# Antibody changes against a stress-response A/B barrel protein

The target is a stress-response A/B barrel domain-containing protein from Pseudomonadota: MIHHLVLWQVRDDVADKAATLAEFKQRLEALIPLIPEIRLLRVGINELEGPTASDIALISSFNSWDDLDAYQNHPAHQEVVAFVKGVASERRAVDWAD

The starting antibody Fv, with heavy and light chains each numbered sequentially, is: VH: EVQLVESGGGLVQPGGSLRLSCAASGFTLSNDEMSWVRQAPGKGLEWVSVITQRNKAYYADSVKGRFTISRHNSKNTLYLQMNSLRAEDTAVYYCAREDWIKYVWGQGTTVTVSS VL: DIVMTQSPSFLSASVGDRVTITCRASQGIANAVAWYQQKPGKAPKLLIYAASILASGVPSRFSGSGSGTEFTLTISSLQPEDFATYYCQQDFSNTAKTFGQGTKLEIK

Structure prediction before any mutation:
Amino acid sequence: MIHHLVLWQVRDDVADKAATLAEFKQRLEALIPLIPEIRLLRVGINELEGPTASDIALISSFNSWDDLDAYQNHPAHQEVVAFVKGVASERRAVDWAD
Amino acid sequence: EVQLVESGGGLVQPGGSLRLSCAASGFTLSNDEMSWVRQAPGKGLEWVSVITQRNKAYYADSVKGRFTISRHNSKNTLYLQMNSLRAEDTAVYYCAREDWIKYVWGQGTTVTVSS
Amino acid sequence: DIVMTQSPSFLSASVGDRVTITCRASQGIANAVAWYQQKPGKAPKLLIYAASILASGVPSRFSGSGSGTEFTLTISSLQPEDFATYYCQQDFSNTAKTFGQGTKLEIK
């Protein structure tokens, strides 16, 4: 089982941060029916403010490293990445197997 | 500060080999998508190769089978092994980091393939 | 591979002019376009990413627009330092990051 965790910050200059986060979450979750390699995909919008908080997180899992690659290369995923690049200012990721 | 410095260019005969290096500083290269891009004299930019965060490599058709992209995590260095070189491989070779929102280029290293 | 087609290939303009360069993708790529400026003997410099977002330190006279298959770079009031070659690049594909053929901008 491969785990893929991602944290993002949204740009300070977006017009409506709450609406942006809602669309971000919706677009990520819409991948579930489109990408069969996804075993788990959950999105959380941060509710605890602080100097070290990120704005939004992805928790996902895949059966193999090849399935993670298939997810990342999928055209539907690339549409979400294009949206994300327009609204996010920072990305951090952790990937591991258990 | 994020920096990329290419080296290893030079004059080589057709059919020869060279290995280009790209030393990264200010970030951990093993966590990023890295590319080689070349520019022949008087010509436009041509994408050559990419290595993904998972070390999966992809190549332009013009170099496939002759060039190999790789990286060495402990040295924080990207490589391009170029074999069976041809005159049309003559170019300035740039390494580039593609962060999902940031694009960082090195200053390039010149490869000349000539008799 | 996704083909990026730039027009014009060459453009001559005067200081103060408004300049527009276009780029067309062979398939839909959402907003996954970057624009680069390259001066002779230098590495390319990022101007615009995500089709319309200005990179840090880039003058506000540069702007980008477009979505899907058609994209534009605009310089609202051309300055002497803007003479350069301009490239679009798609980053929609993880397996090939293709460039347009370039547009050389010369000052009259």
């Amino acid at each position: 089982m491969i785990h893929h965790l991602v944290l993002w910050q949204v740009r300070d200059d977006v017009a409506d941060k709450a609406a942006t986060l809602a669309e971000f979450k919706q677009r990520l979750e819409a991948l579930i029916p489109l990408i069969p390699e996804i075993r788990l995909l959950r999105v959380g919008i941060n509710e605890l403010e602080g100097p070290t908080a990120s704005d939004i997180a992805l928790i996902s899992s895949f059966n193999s490293w090849d399935d993670l690659d298939a997810y990342q290369n999928h055209p539907a995923h690339q549409e979400v990445v294009a949206f994300v690049k327009g609204v996010a200012s920072e990305r951090r990721a952790v990937d591991w197997a258990d | 500060e994020v920096q990329l410095v290419e080296s290893g260019g030079g004059l080589v005969q057709p059919g020869g080999s060279l290995r280009l290096s790209c030393a990264a500083s200010g970030f951990t290269l093993s966590n990023d998508e890295m590319s080689w891009v070349r520019q022949a004299p008087g010509k436009g930019l041509e994408w050559v190769s990419v290595i993904t965060q998972r070390n999966k490599a992809y190549y332009a058709d013009s170099v496939k089978g002759r060039f190999t992209i790789s990286r060495h995590n402990s040295k924080n260095t990207l490589y391009l092994q170029m074999n069976s070189l041809r005159a049309e491989d003559t170019a300035v070779y740039y390494c580039a980091r593609e962060d999902w929102i940031k694009y960082v280029w090195g200053q390039g290293t010149t490869v000349t393939v000539s008799s | 591979d996704i083909v990026m087609t730039q027009s014009p290939s060459f453009l001559s303009a005067s200081v103060g002019d408004r300049v527009t360069i276009t780029c067309r993708a062979s398939q839909g790529i959402a907003n996954a376009v970057a624009w680069y400026q390259q001066k002779p003997g230098k590495a390319p410099k990022l101007l615009i990413y995500a089709a319309s977002i200005l990179a840090s330190g880039v003058p506000s006279r540069f702007s980008g627009s477009g979505s899907g298959t058609e994209f534009t770079l605009t310089i609202s009031s051309l300055q002497p330092e803007d003479f350069a070659t301009y490239y679009c690049q798609q980053d929609f594909s993880n397996t090939a990051k293709t460039f347009g053929q370039g547009t050389k901008l010369e000052i009259k």

All structures and binding effects here, however plausible, are computed rather than measured.

## Light S93I/N94P

In CDR-L3, Ser93 has no steady contact, while Asn94 hydrogen-bonds to target Asn73 and the Gln72 backbone. What happens with isoleucine and proline?

The pair is predicted to be neutral, so the starting design remains the template. Ile93 makes no lasting contact, and Pro94 packs against target Gln78, perhaps offsetting the lost hydrogen bonds.

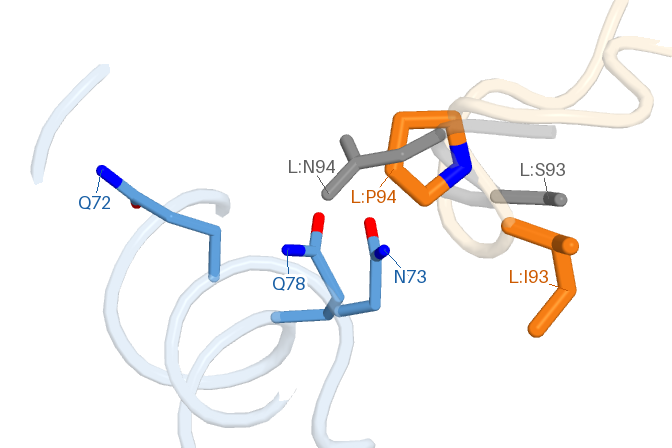
Light S93I/N94P is shown near target Gln72, Asn73 and Gln78, with old side chains gray, new ones orange and target residues blue. Each close-up shows one of several predicted models, with close polar atoms joined by dashes; only those that persist from model to model count as bonds in the text.

## Heavy R54K/W100H

Arg54 in CDR-H2 rests against target Trp65 and forms a salt bridge with Asp69. Trp100 in CDR-H3 covers target Val84, Lys85, Ala88 and Arg91. Can lysine and histidine stand in?

This mutant is computed to be highly unfavorable. No reliable complex emerges. Lysine keeps the charge without the flat guanidinium group, and histidine is smaller and more polar than tryptophan, so either could be responsible.

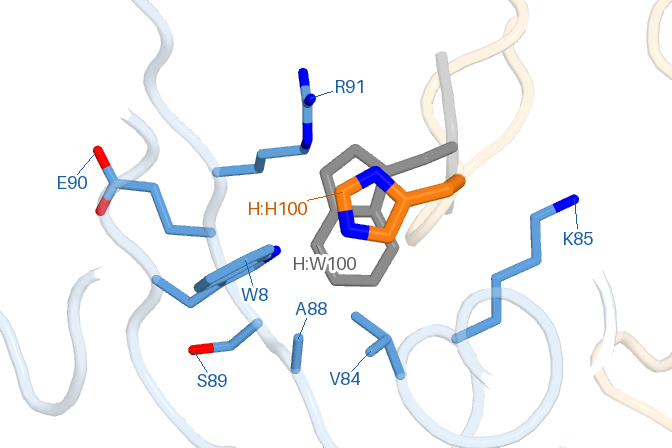
Heavy W100H is shown with target Val84, Lys85, Ala88 and Arg91.

## Heavy W100E/Y103W and light N94Y

Heavy Trp100 lies against target Arg91 and nearby residues, heavy Tyr103 has no steady contact, and light Asn94 bonds to target Gln72 and Asn73. How do an acid and two new rings fare?

The modelled interaction gets much weaker. Glu100 forms a salt bridge with target Arg91 but gives up Val84, Lys85 and Ala88. Tyr94 packs against its former hydrogen-bond partners, and Trp103 stays uninvolved. One ion pair may be poor compensation for a broad aromatic contact.

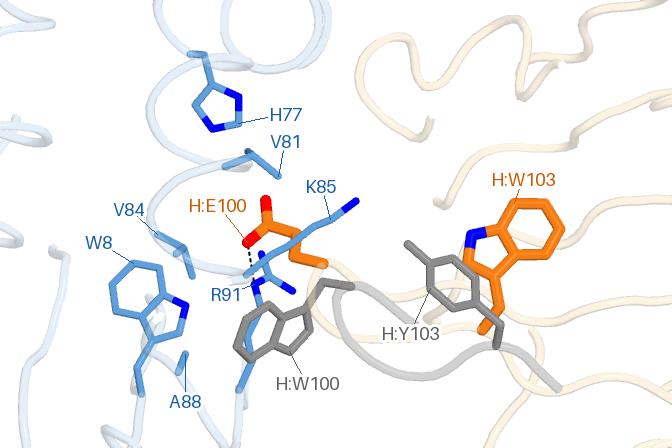
Heavy W100E/Y103W is shown with target Val84, Lys85, Ala88 and Arg91.

## Light A30Y/F92Q/N94R

Ala30 in CDR-L1 grazes target Glu79 and Ala82, Phe92 lies on helical Gln78 and Glu79, and Asn94 bonds to Gln72 and Asn73. What follows from changing all three?

The changes are predicted to diminish binding sharply, and the antibody finds no dependable placement. Losing the Phe92 ring or crowding the helix with Tyr30 could explain this, but neither can be separated from Arg94.

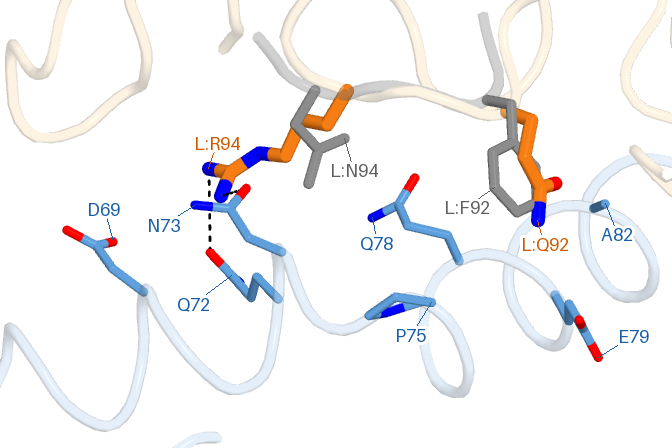
Light F92Q/N94R is shown near target Gln72, Asn73, Gln78 and Glu79.

## Heavy R54I and light A50G

Heavy Arg54 both packs and pairs charges at target Trp65 and Asp69. Light Ala50 in CDR-L2 brushes target Lys85 and Gly86. What do isoleucine and glycine do?

They are predicted to be deleterious. Ile54 keeps the packing without the salt bridge, Gly50 loses touch, and light Ile53 leaves target Arg11. Heavy Tyr58 gains a hydrogen bond to target Asp69, which probably cannot make up for these losses.

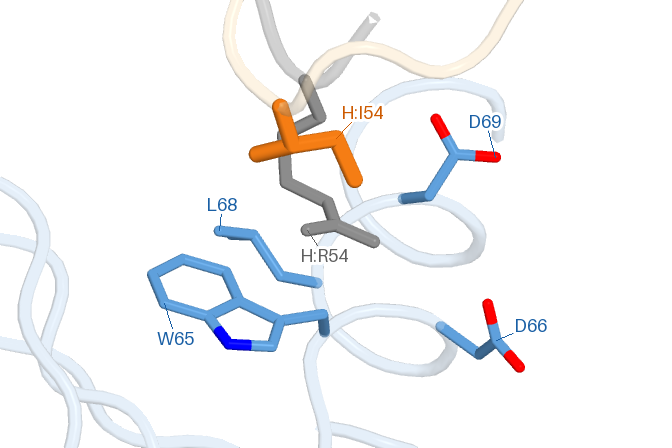
Heavy R54I is shown with target Trp65 and Asp69.

## Heavy N55D/W100F

Asn55 has no steady partner, while Trp100 spans target Val84, Lys85, Ala88 and Arg91. What comes of an added acid and a smaller ring?

The pair is predicted to boost binding, and this mutant becomes the template. Phe100 reaches the same four residues, so a plain benzene ring appears sufficient. Asp55 makes no lasting contact, and the contacts leave the gain unexplained.

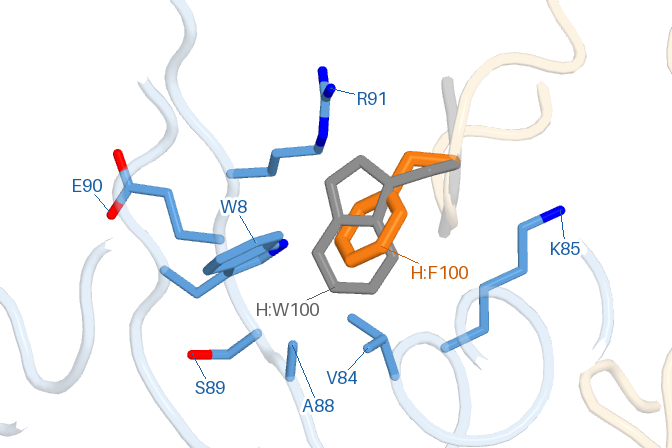
Heavy W100F is shown with target Val84, Lys85, Ala88 and Arg91.

## Heavy K56R/F100W and light F92A

Heavy Lys56 forms a salt bridge with target Asp69, and heavy Phe100 covers the patch from Val84 to Arg91. Light Phe92 packs on target Gln78 and Glu79, and its backbone bonds to Gln78. How does this triple change compare?

It is computed to be strongly unfavorable, with no trustworthy bound structure. Tryptophan was accommodated at heavy 100 in the starting design, so suspicion falls more on stripping the light Phe92 ring or enlarging heavy Lys56.

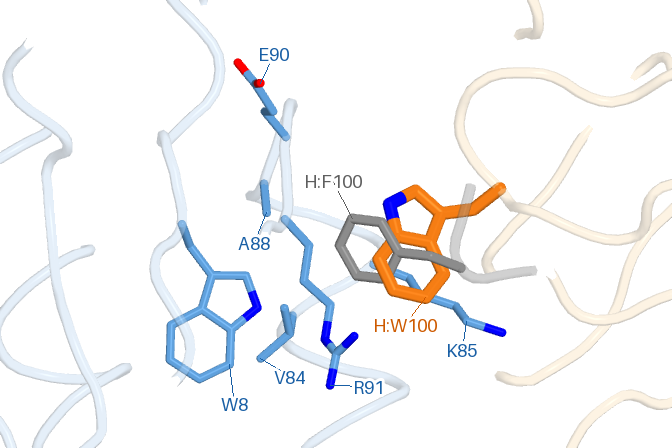
Heavy F100W is shown with the mutant laid onto the template's pose, near target Val84, Lys85, Ala88 and Arg91.

## Heavy Y58F and light I53L

Heavy Tyr58 just reaches target Asn73, and light Ile53 rests on Arg11 in a target loop. Do close chemical relatives make a difference?

The modelled interaction stays about the same, and the template is kept. Leu53 contacts target Arg11 and Gly86, while Phe58 has no steady partner. Heavy Glu98 gains a salt bridge to target Lys85, perhaps balancing two lost links: heavy Lys56 to target Asp69 and light Asn94 to target Gln78.

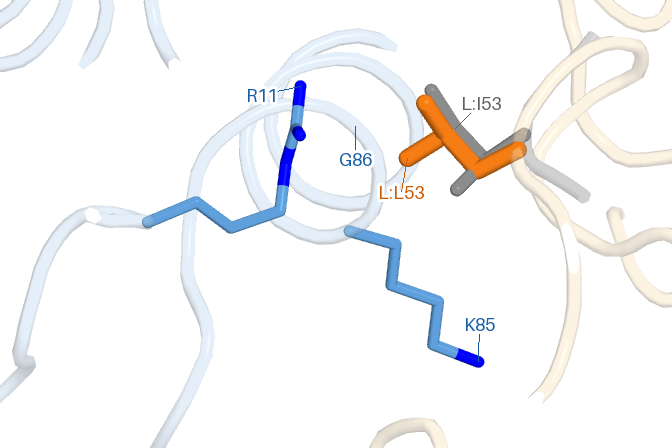
Light I53L is shown with target Arg11 and Gly86.

## Heavy I101N and light A30S/D91E

Heavy Ile101 packs against target Lys85 and Ser89, light Ala30 grazes target Ala82, and light Asp91 pairs with target Lys85. What do two polar side chains and a longer acid bring?

A large drop in binding is predicted. Asn101 only skims target Ala88 and Ser89, Ser30 remains marginal, and Glu91 keeps the salt bridge. Lost nonpolar packing at heavy 101 is a likely cause, although light Asn94 also loses its bond to target Gln78.

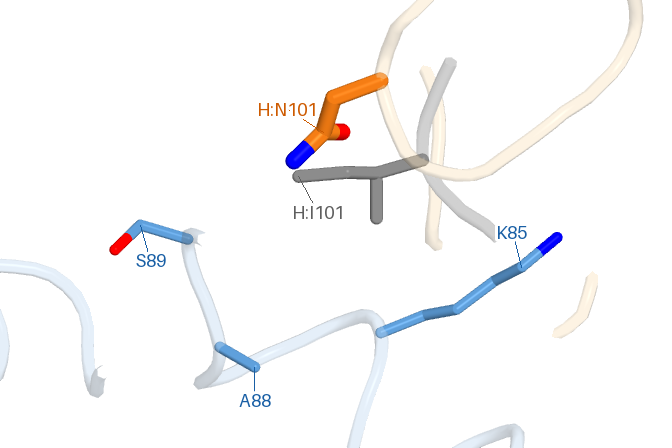
Heavy I101N is shown with target Lys85, Ala88 and Ser89.

## Heavy T52I/K102D and light N94R

Heavy Thr52 has no steady contact, and heavy Lys102 sits near the like charge of target Arg92. Light Asn94 hydrogen-bonds to target Gln72, Asn73 and Gln78. What is the combined effect?

The changes are predicted to be beneficial and form the new template. Asp102 removes the like-charge pairing without finding a steady partner, and Ile52 grazes target Asn73. Arg94 bonds to target Asn73 and packs on Gln78, while heavy Arg54 gains a salt bridge to target Asp66. Better charge matching may underlie the gain, and Arg94 alone seems unlikely to explain the result for light A30Y/F92Q/N94R.

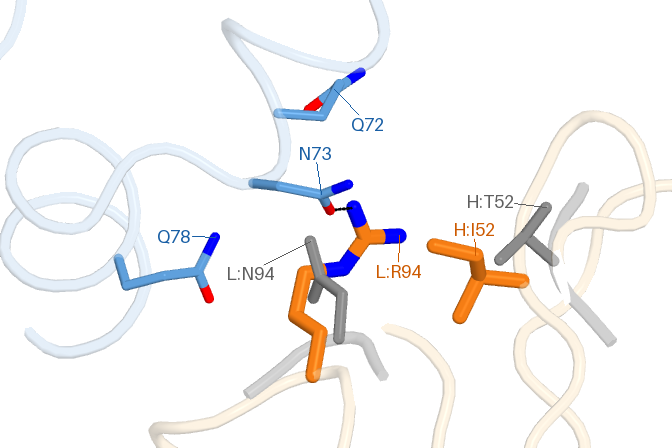
Heavy T52I and light N94R are shown with target Gln72, Asn73 and Gln78.

## Heavy R54F and light N31L

Heavy Arg54 now pairs with target Asp66 and Asp69 while resting on Trp65. Light Asn31 touches target Ala82 and bonds to its backbone. How do nonpolar replacements perform?

The modelled interaction gets weaker. Phe54 packs on target Trp65 and Asp69, and Leu31 on Ala82, but the salt bridges and hydrogen bond disappear. As with Ile54, packing seems unable to replace the positive charge.

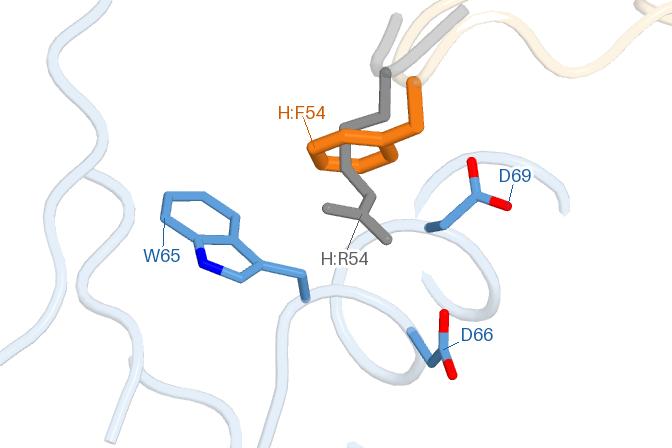
Heavy R54F is shown with target Trp65, Asp66 and Asp69.

## Heavy E98Q/D99E and light N31T

Neither heavy Glu98 nor Asp99 has a steady target contact, whereas light Asn31 bonds to the backbone of target Ala82. Where do these three changes lead?

This mutant is computed to be favorable and takes over as the template. Gln98 and Glu99 still lack partners, and Thr31 only brushes target Ala82 and Phe83. The contacts do not account for the gain, but the Asn31 hydrogen bond appears dispensable.

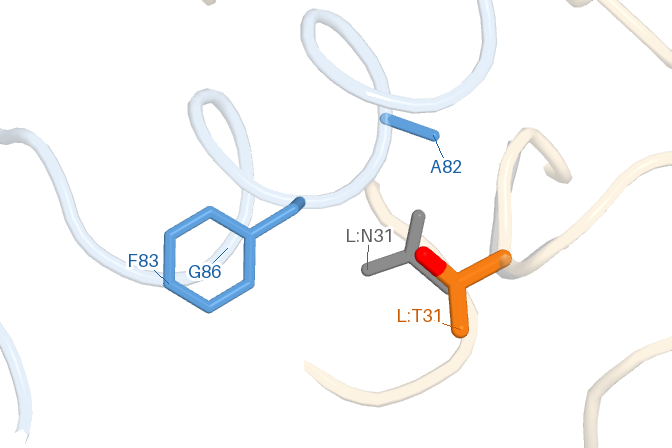
Light N31T is shown with target Ala82 and Phe83.

## Heavy Q53L/I101K and light F92R

Heavy Gln53 hydrogen-bonds to target Gln72, heavy Ile101 packs on target Lys85 and Ser89, and light Phe92 lies on target Gln78 and Glu79. What about a leucine and two positive charges?

The set is predicted to be severely deleterious, and no convincing complex forms. Leucine's side chain cannot hydrogen-bond, Lys101 may be repelled by target Lys85, and the Phe92 ring is gone again. Any of these could contribute.

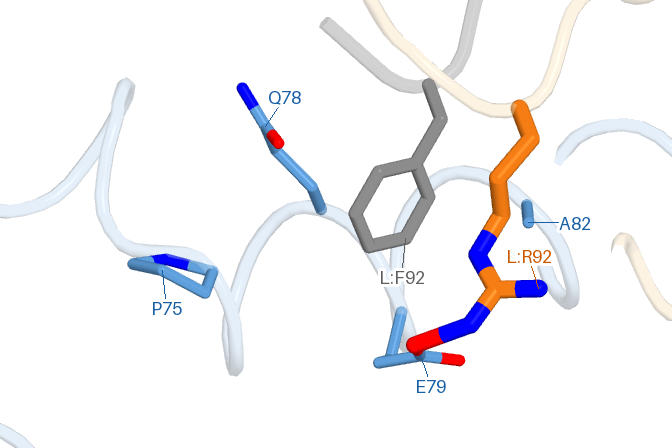
Light F92R is shown with target Gln78 and Glu79.

## Heavy K56E/F100L

Lys56 forms salt bridges with target Asp66 and Asp69. Phe100 packs on target Ala88, Glu90 and Arg91, with a backbone hydrogen bond to Lys85. How do a charge reversal and an aliphatic side chain fare?

Predicted binding diminishes greatly. Glu56 puts a negative charge beside target Asp69, the likeliest cause. Leu100 keeps much of the packing, but it loses the hydrogen bond and heavy Ile101 slips off target Lys85, so it may share the blame.

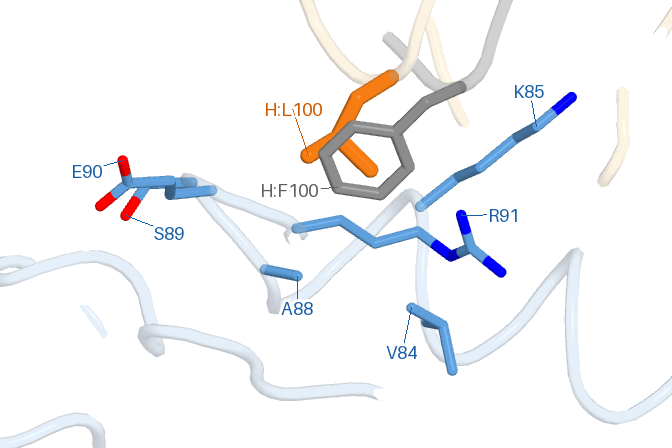
Heavy F100L is shown with target Lys85, Ala88, Glu90 and Arg91.

## Heavy R54L/K56S and light A50T

Heavy Arg54 and Lys56 both pair with target Asp66 and Asp69, and light Ala50 packs on target Lys85. What results from leucine, serine and threonine?

The modelled interaction becomes far weaker. Leu54 retains only target Trp65, and Ser56 has no steady contact. Thr50 adds target Gly86 and light Arg94 gains a bond to target Gln72, but losing the salt bridges to both aspartates probably outweighs that.

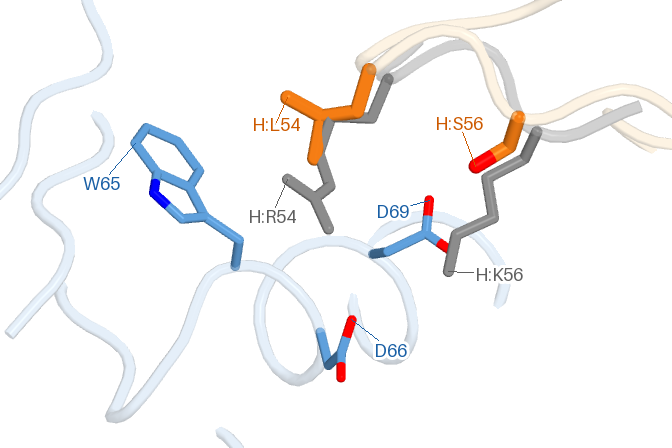
Heavy R54L/K56S is shown with target Trp65, Asp66 and Asp69.

## What the target wants

The best design carries heavy T52I/N55D/E98Q/D99E/W100F/K102D and light N31T/N94R. It has a confidently modelled interface and is predicted to bind far better than the start: VH: EVQLVESGGGLVQPGGSLRLSCAASGFTLSNDEMSWVRQAPGKGLEWVSVIIQRDKAYYADSVKGRFTISRHNSKNTLYLQMNSLRAEDTAVYYCARQEFIDYVWGQGTTVTVSS VL: DIVMTQSPSFLSASVGDRVTITCRASQGIATAVAWYQQKPGKAPKLLIYAASILASGVPSRFSGSGSGTEFTLTISSLQPEDFATYYCQQDFSRTAKTFGQGTKLEIK

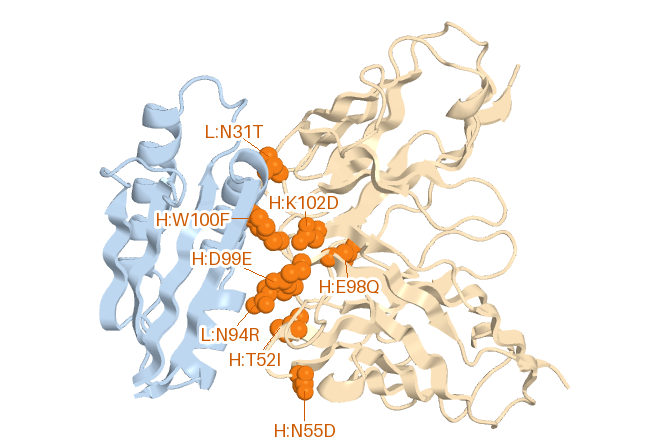
The final complex shows the target in pale blue and the binder in pale orange, with side chains that differ from the start as orange spheres.

Every mutant combines changes, so individual preferences are inferences. The predictions favor positive charges at heavy Arg54 and Lys56, facing target Asp66 and Asp69. They favor a nonpolar aromatic ring at heavy 100 and an aliphatic side chain at heavy 101, where the target's helix gives way to a strand, from Lys85 to Arg91. In the light chain, they favor Phe92 against target Gln78 and Glu79, and Asp91 paired with target Lys85.

Heavy Gln53 and light Arg94 add hydrogen bonds to target Gln72 and Asn73, while light Ala50 and Ile53 pack around target Lys85, Gly86 and Arg11. Light 31, 53 and 94 appear to tolerate some variety.

The predictions argue against neutral or acidic residues at heavy 54 and 56, polar ones at heavy 100 and 101, replacing light Phe92, and possibly a positive charge at heavy 102 beside target Arg92.